User: The target is an HPT (histidine-phosphotransfer) domain protein from Mycena: MVETTTAKTKAKSPSPERTSTSVTETNGKSTNANTSESLVAVPGESSSSTESEAVNMEIFEQILELDDEDSHEFSKEMVTAYFSQASSTFKNMDKALAAKDLPELSSLGHFLKGSSAALGISRVQNACEKMQHYGNLRDDDGVAAIDKAEALSRMQVLLPETKSEYAEAERWLKKFYKEKKAPFDDDGGDPPPTAATAS

The starting nanobody, numbered sequentially: EVQLVESGGGLVQPGGSLRLSCAASDYISSFSLVGWYRQAPGKGREFVAAISRSGTKRYADSVKGRFTISRDNSKNTVYLQMNSLRAEDTAVYYCAAKRNLFEPPEYWGQGTQVTVSS

The two are predicted to dock like this:
């Protein structure tokens, strides 16, 4: 890092704010129980932040356009495949991290990044891109070199965070299809065994 | 190495029918999607129809109601029944398959010619 100042925190991943995470996480309701609405200093003033970016709808709508009218069948199958890929990939990432296999982590990150991007799962996509960079011994942006010990240290933090972002996206997608009266089967995260229950 | 072999193309009059077959050298259920694309002279390849591993079917608007895709896992074969053929259906038809729904098809056949002409 050349500049000690901001090069690192500029990418304030979730919110530019200090990510004193506690502040923004209490999001769904006012920041804190006692906080009056006026304490919420947002660009639109008193409104609570409601922007969820678990799924980028501009991208995901393109997937929904693949469905026949009122069908949801094809997009739902694509989302089912994503759940299965993600589940398998995270298991392999756990194994690769335990084995300190940075090249494998980079490959797995690249793989999940692509499917996440295709569906608009932007937070998982961004986390996977960082994982790909760390696996190649590069910093968050893929520019500056970092050594293996630093890459592994960052990976130890990033992998649980990536799983958390994925869980949020999975919950959002399941709710979305439930509201469209096309709920997933309980095995939506794994491939169907013989497709006997898939519908 | 995966091979896809198309057959069933030919010359047919407008209003006629043809049935295309795509035989796979690997287990057909190992692909997440198998489908048909076509390319008319001087044009790019365009999507025609596809069937997923679970049996979900998708069609291009231009062929809905006239074409039917189906699969026979025991023969490792995907079929395209083409009815009510029109001159604009004239093209080379390619079978394509992929294992990852989020990537372009990685396996392509050599194509079979369909010509609709009086």
């Amino acid at each position: 890092m050349v500049e000690t100042t901001t090069a690192k925190t500029k990418a304030k991943s979730p919110s530019p704010e200090r990510t004193s995470t506690s502040v923004t996480e209490t999001n769904g309701k006012s920041t804190n129980a006692n906080t009056s609405e006026s304490l919420v200093a947002v660009p639109g003033e008193s409104s609570s932040s409601t922007e969820s970016e678990a799924v980028n709808m501009e991208i995901f709508e393109q997937i929904l356009e693949l469905d026949d009218e009122d069908s949801h069948e094809f997009s739902k199958e694509m989302v089912t495949a994503y759940f299965s890929q993600a589940s398998s990939t995270f298991k392999n990432m756990d194994k690769a991290l335990a084995a300190k296999d940075l090249p494998e982590l980079s490959s797995l990150g690249h793989f999940l990044k692509g499917s996440s991007a295709a569906l608009g799962i932007s937070r998982v996509q961004n986390a996977c891109e960082k994982m790909q960079h760390y696996g190649n011994l590069r910093d968050d942006d893929g520019v500056a070199a970092i050594d293996k010990a630093e890459a592994l240290s960052r990976m130890q933090v990033l992998l649980p965070e990536t799983k958390s972002e994925y869980a949020e996206a999975e919950r959002w997608l399941k709710k979305f299809y439930k509201e469209k009266k096309a709920p997933f089967d309980d095995d939506g995260g794994d491939p169907p065994p013989t497709a006997a229950t898939a519908s | 190495e995966v091979q896809l072999v198309e057959s069933g193309g030919g010359l047919v009059q407008p209003g006629g029918s043809l049935r295309l077959s795509c035989a796979a050298s690997d287990y057909i259920s190992s692909f997440s999607l198998v489908g048909w694309y076509r390319q008319a002279p001087g044009k790019g390849r365009e999507f025609v129809a596809a069937i997923s591993r679970s049996g979900t079917k998708r069609y291009a608007d231009s062929v809905k109601g006239r074409f039917t895709i189906s699969r026979d896992n025991s023969k490792n074969t995907v079929y395209l029944q083409m009815n009510s053929l029109r001159a604009e259906d004239t093209a080379v038809y390619y079978c394509a398959a992929k294992r990852n729904l989020f990537e372009p098809p990685e396996y392509w056949g050599q194509g079979t010619q369909v010509t609709v002409s009086s």

Reply: All structures and outcomes here are computed predictions, not measurements.

User: What does R53→Y/F102→Y do to the binder?

Reply: It is predicted to be very harmful. In CDR2, R53 only grazes target E77, but F102 in CDR3 nestles among target M78, A81, Y82, Q85, S115, A118 and L119. Tyrosine's hydroxyl may suit that largely nonpolar pocket poorly, though the variant has no reliable pose and neither swap is isolated.

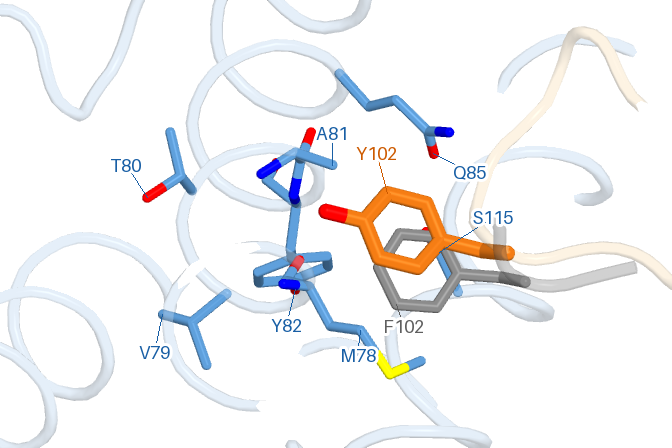
F102→Y overlaid on the baseline pose near target M78, Y82 and Q85, with the old side chain gray, the new orange and target residues blue. The close-ups each come from a single predicted structure, whose polar contacts are dashed; the description keeps to bonds found in a majority of the models.

User: And L33→P?

Reply: It ranks far worse. L33 in CDR1 rests against target F74. Proline could shorten that reach or distort the backbone, but no dependable pose shows which.

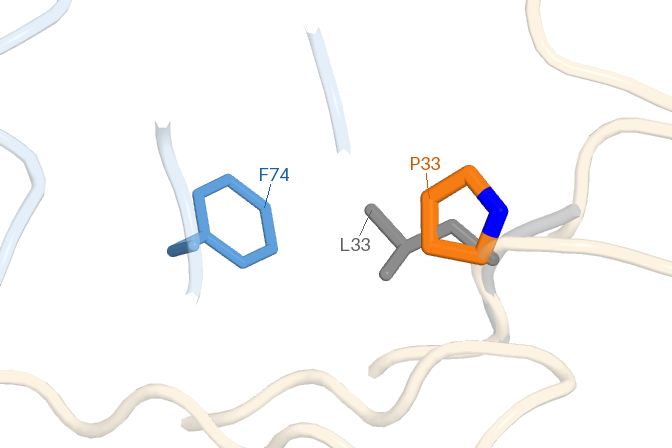
L33→P overlaid beside target F74.

User: How about S52→T/F102→Y?

Reply: The calculation strongly disfavors it and leaves the pose uncertain. Binder S52 normally hydrogen-bonds to target E77. A second loss involving F102→Y casts suspicion on tyrosine in the pocket, without proving it responsible.

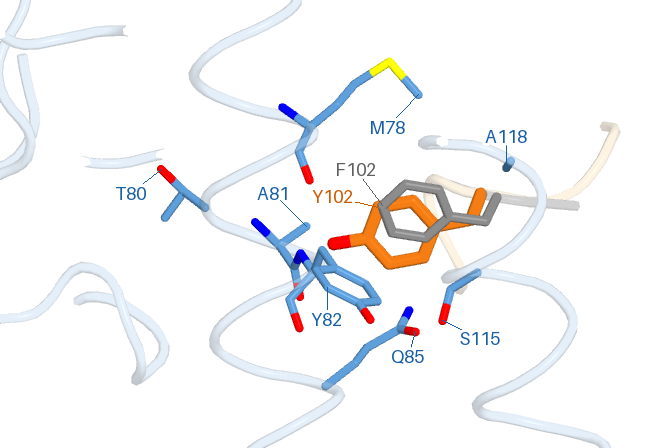
F102→Y overlaid among target M78, Y82 and A118.

User: What about S52→K/S54→Q?

Reply: A large predicted loss, with no trustworthy pose. Both CDR2 serines hydrogen-bond to E77 on a target helix. Lysine offers a complementary charge, but longer side chains may not fit where the short hydroxyls sit.

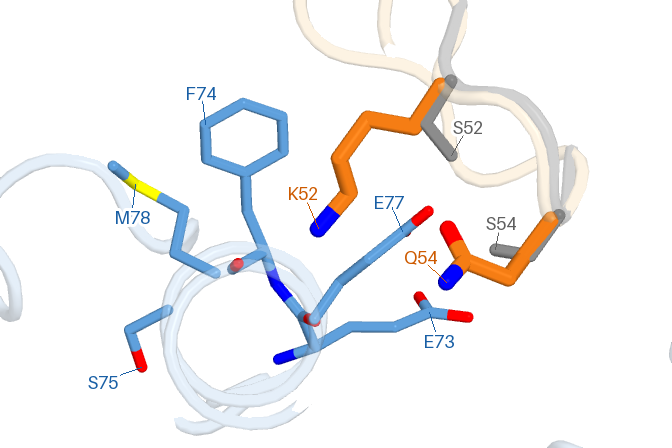
S52→K/S54→Q overlaid near target F74 and E77.

User: T56→H/N100→H?

Reply: This ranks far worse. Binder T56 touches target E73 and F74 and hydrogen-bonds to E77, while binder N100 bonds to target Q85. Bulkier rings might disrupt either site; the variant cannot be placed reliably.

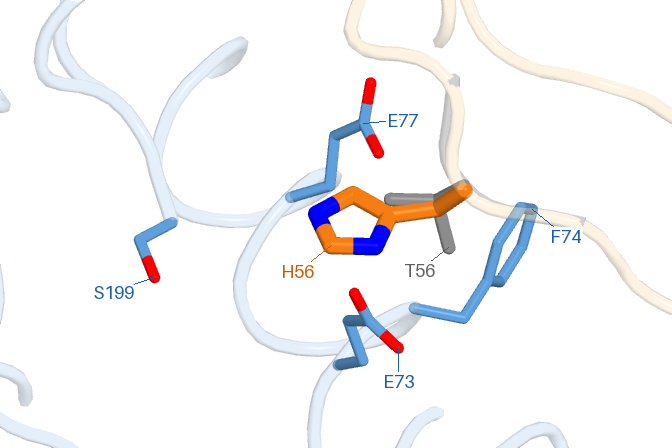
T56→H overlaid near target E73, F74 and E77.

User: How does T56→I/R58→E fare?

Reply: It is strongly disfavored, and its placement is unclear. Isoleucine lacks T56's hydroxyl for target E77. Binder R58 lies against target L66 and F74, and glutamate there may be repelled by the target's nearby D67 and D68.

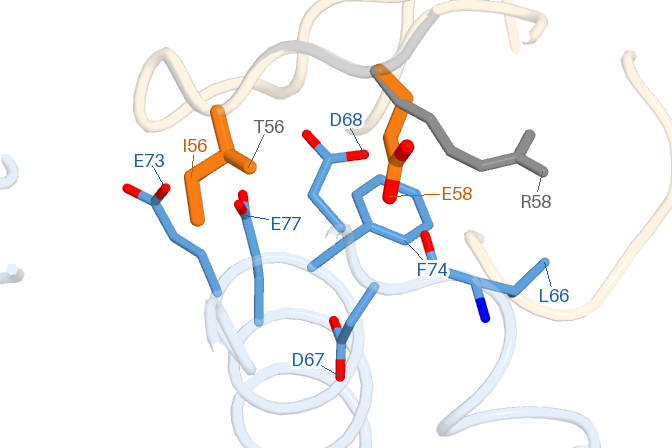
T56→I/R58→E overlaid near target L66, D68, F74 and E77.

User: And S52→T/K98→E?

Reply: This is a predicted gain and becomes the baseline. Binder T52 keeps the hydrogen bond to target E77 and adds packing against it and F74. Position 98 in CDR3 has no consistent contact before or after. The pose shifts, and neither swap can take the credit alone.

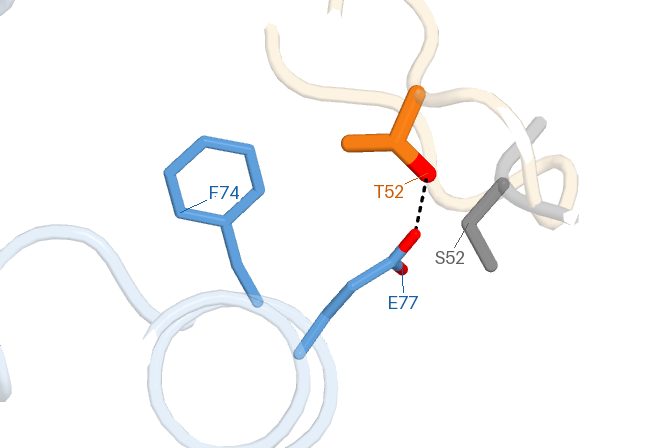
S52→T beside target F74 and E77.

User: What happens with L33→G/R58→D?

Reply: It ranks far below the new baseline, without a credible pose. Both original side chains touch target F74 in the starting design. Glycine removes one, while aspartate shortens the other and probably brings unwelcome negative charge near target D68.

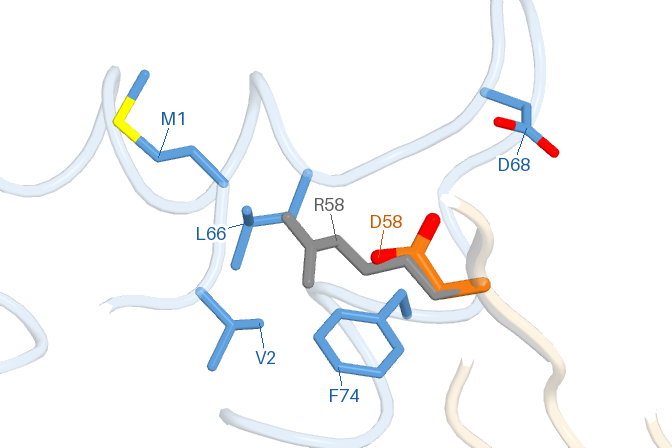
R58→D overlaid near target L66, D68 and F74.

User: R53→F/E103→Q?

Reply: The predicted loss is large, and the pose is unresolved. Binder R53 only brushes target E77, and binder E103 has no steady partner, so direct contacts do not explain this.

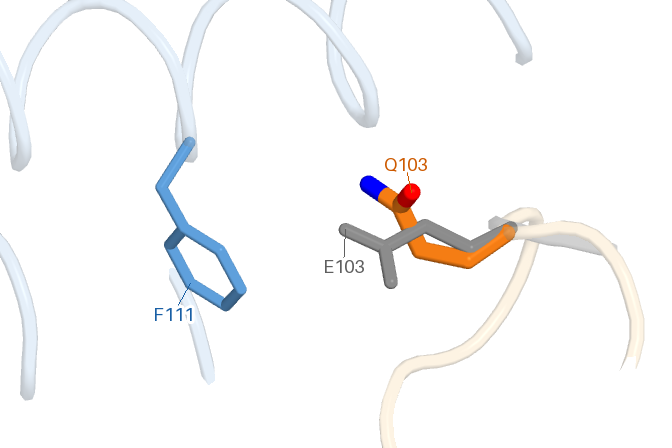
E103→Q overlaid near target F111.

User: What about S54→Y/T56→H?

Reply: It is predicted to be very harmful. In the baseline, both binder hydroxyls hydrogen-bond to target E77, and S54 adds a backbone bond. Two rings plausibly crowd this arrangement, though no reliable pose confirms it.

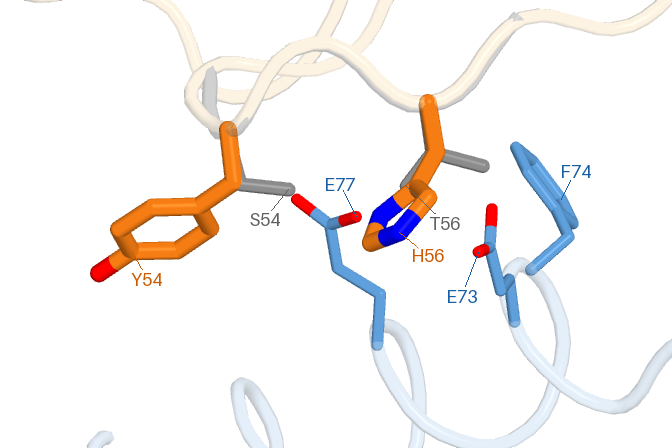
S54→Y/T56→H overlaid near target E73, F74 and E77.

User: And R58→L?

Reply: It ranks better and joins the baseline. Leucine touches the same target residues as arginine, L66 and F74, in a shifted pose. A compact nonpolar side chain probably matches this greasy patch better than a charged one, consistent with the losses in variants carrying glutamate or aspartate here.

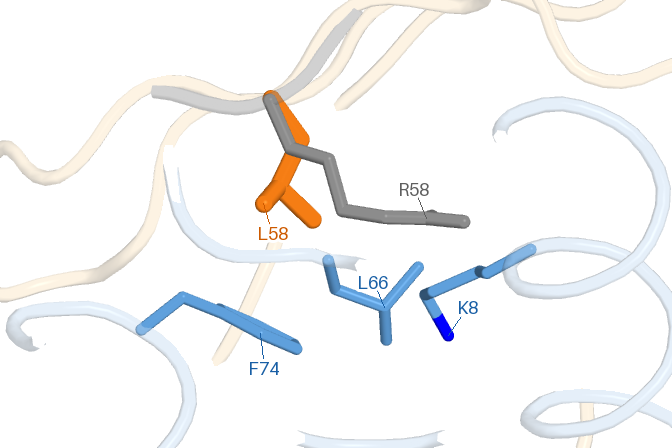
R58→L near target K8, L66 and F74, with the old binder laid onto the new pose.

User: How does T52→S/T56→V compare?

Reply: The calculation favors it, so both swaps carry forward. The restored S52 still bonds to target E77 and touches F74. V56 gives up its E77 hydrogen bond but stays against target E73 and F74. As the pose shifts, binder L33 and L101 gain contact with that same F74. Better nonpolar enclosure of the ring may outweigh the lost bond.

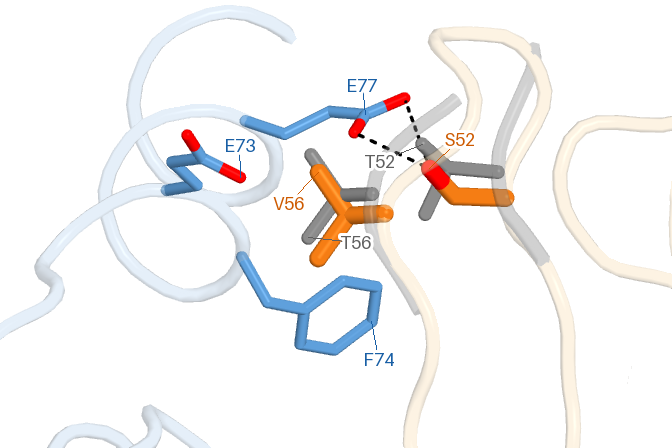
T52→S/T56→V beside target E73, F74 and E77.

User: F102→P/P105→A?

Reply: This ranks far worse and has no dependable pose. Proline removes the aromatic ring filling the target pocket around M78, Y82 and L119, while alanine replaces a proline resting on target T4. An emptied pocket is a likely cause, but both swaps could also reshape CDR3.

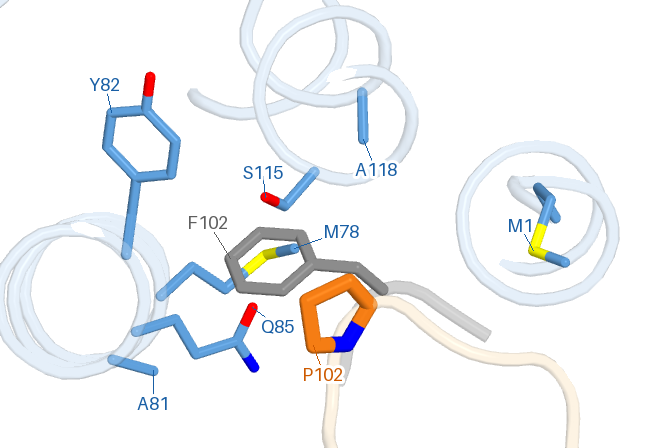
F102→P overlaid among target M78, A81, Y82 and Q85.

User: What about S52→T/S54→R?

Reply: It is disfavored. Binder R54 keeps the backbone bond to target E77 but trades the side-chain hydrogen bond for packing. Binder T52 adds packing against E77, yet L33 and L101 both lose touch with target F74. Either loss could matter.

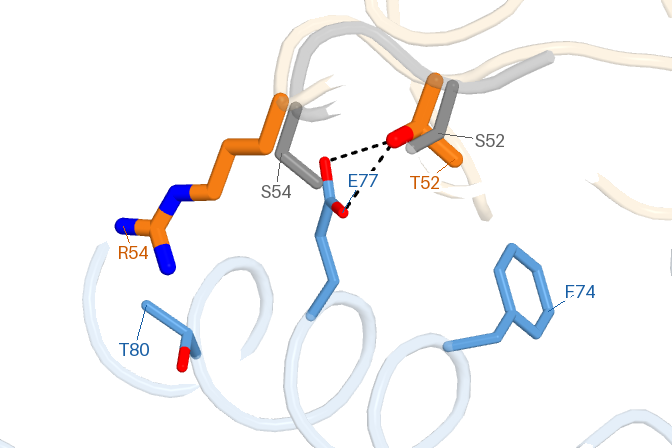
S52→T/S54→R near target F74, E77 and T80.

User: And V56→I/E98→K?

Reply: That is predicted to be harmful. In the current baseline, binder E98 forms a salt bridge with target K8; lysine loses it and merely skims target L39 and V40. Binder I56 adds contact with target E77, but the pose moves and binder S54 loses its backbone bond there. Charge reversal, extra bulk or both may be responsible.

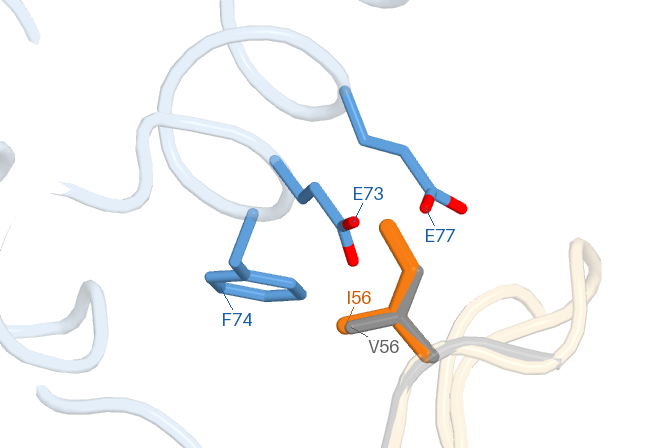
V56→I near target E73, F74 and E77, with the old binder laid onto the new pose.

User: What does P104→R do?

Reply: It ranks worse. Binder P104 lightly touches target E3 and T4, and arginine finds no stable partner in the altered pose. Such faint contacts explain little; proline may instead help hold CDR3's shape.

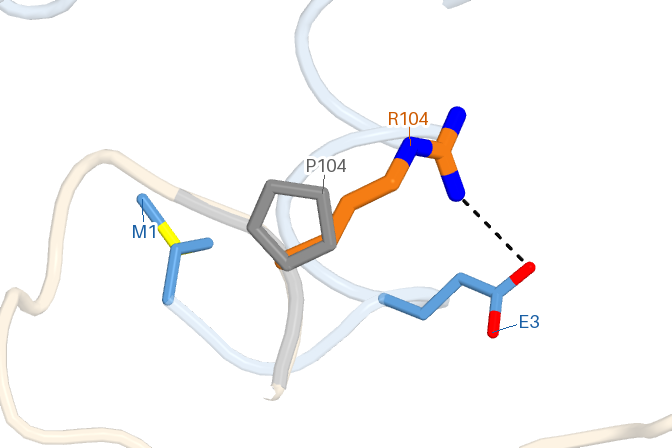
P104→R near target M1 and E3, with the old binder laid onto the new pose.

User: Which design comes out best overall?

Reply: The one carrying T56→V/R58→L/K98→E, which ranks far better than the start and has a confidently predicted interface: EVQLVESGGGLVQPGGSLRLSCAASDYISSFSLVGWYRQAPGKGREFVAAISRSGVKLYADSVKGRFTISRDNSKNTVYLQMNSLRAEDTAVYYCAAERNLFEPPEYWGQGTQVTVSS

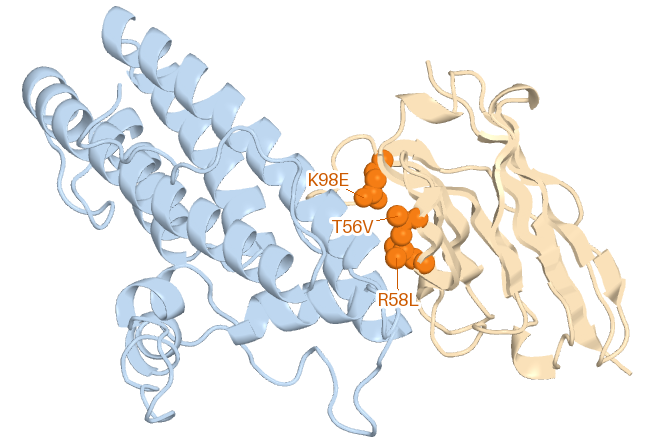
The final complex, with the target pale blue, the binder pale orange and T56→V/R58→L/K98→E as orange spheres.

User: What does this target want from a binder?

Reply: The predictions favor nonpolar side chains around target F74, supplied by binder L33, V56, L58 and L101, and phenylalanine at 102 for the pocket around target M78 and Y82. They favor small hydroxyls at binder 52 and 54 for target E77. Binder N100 adds a hydrogen bond to target Q85, and acidic E98 pairs with target K8. Of the retained swaps, only R58→L shows a predicted gain in isolation.

The calculation disfavors proline at binder 33 and arginine at 104. Paired swaps also suggest avoiding bulky residues at 52, 54 and 56, acids at 58, and tyrosine or proline at 102.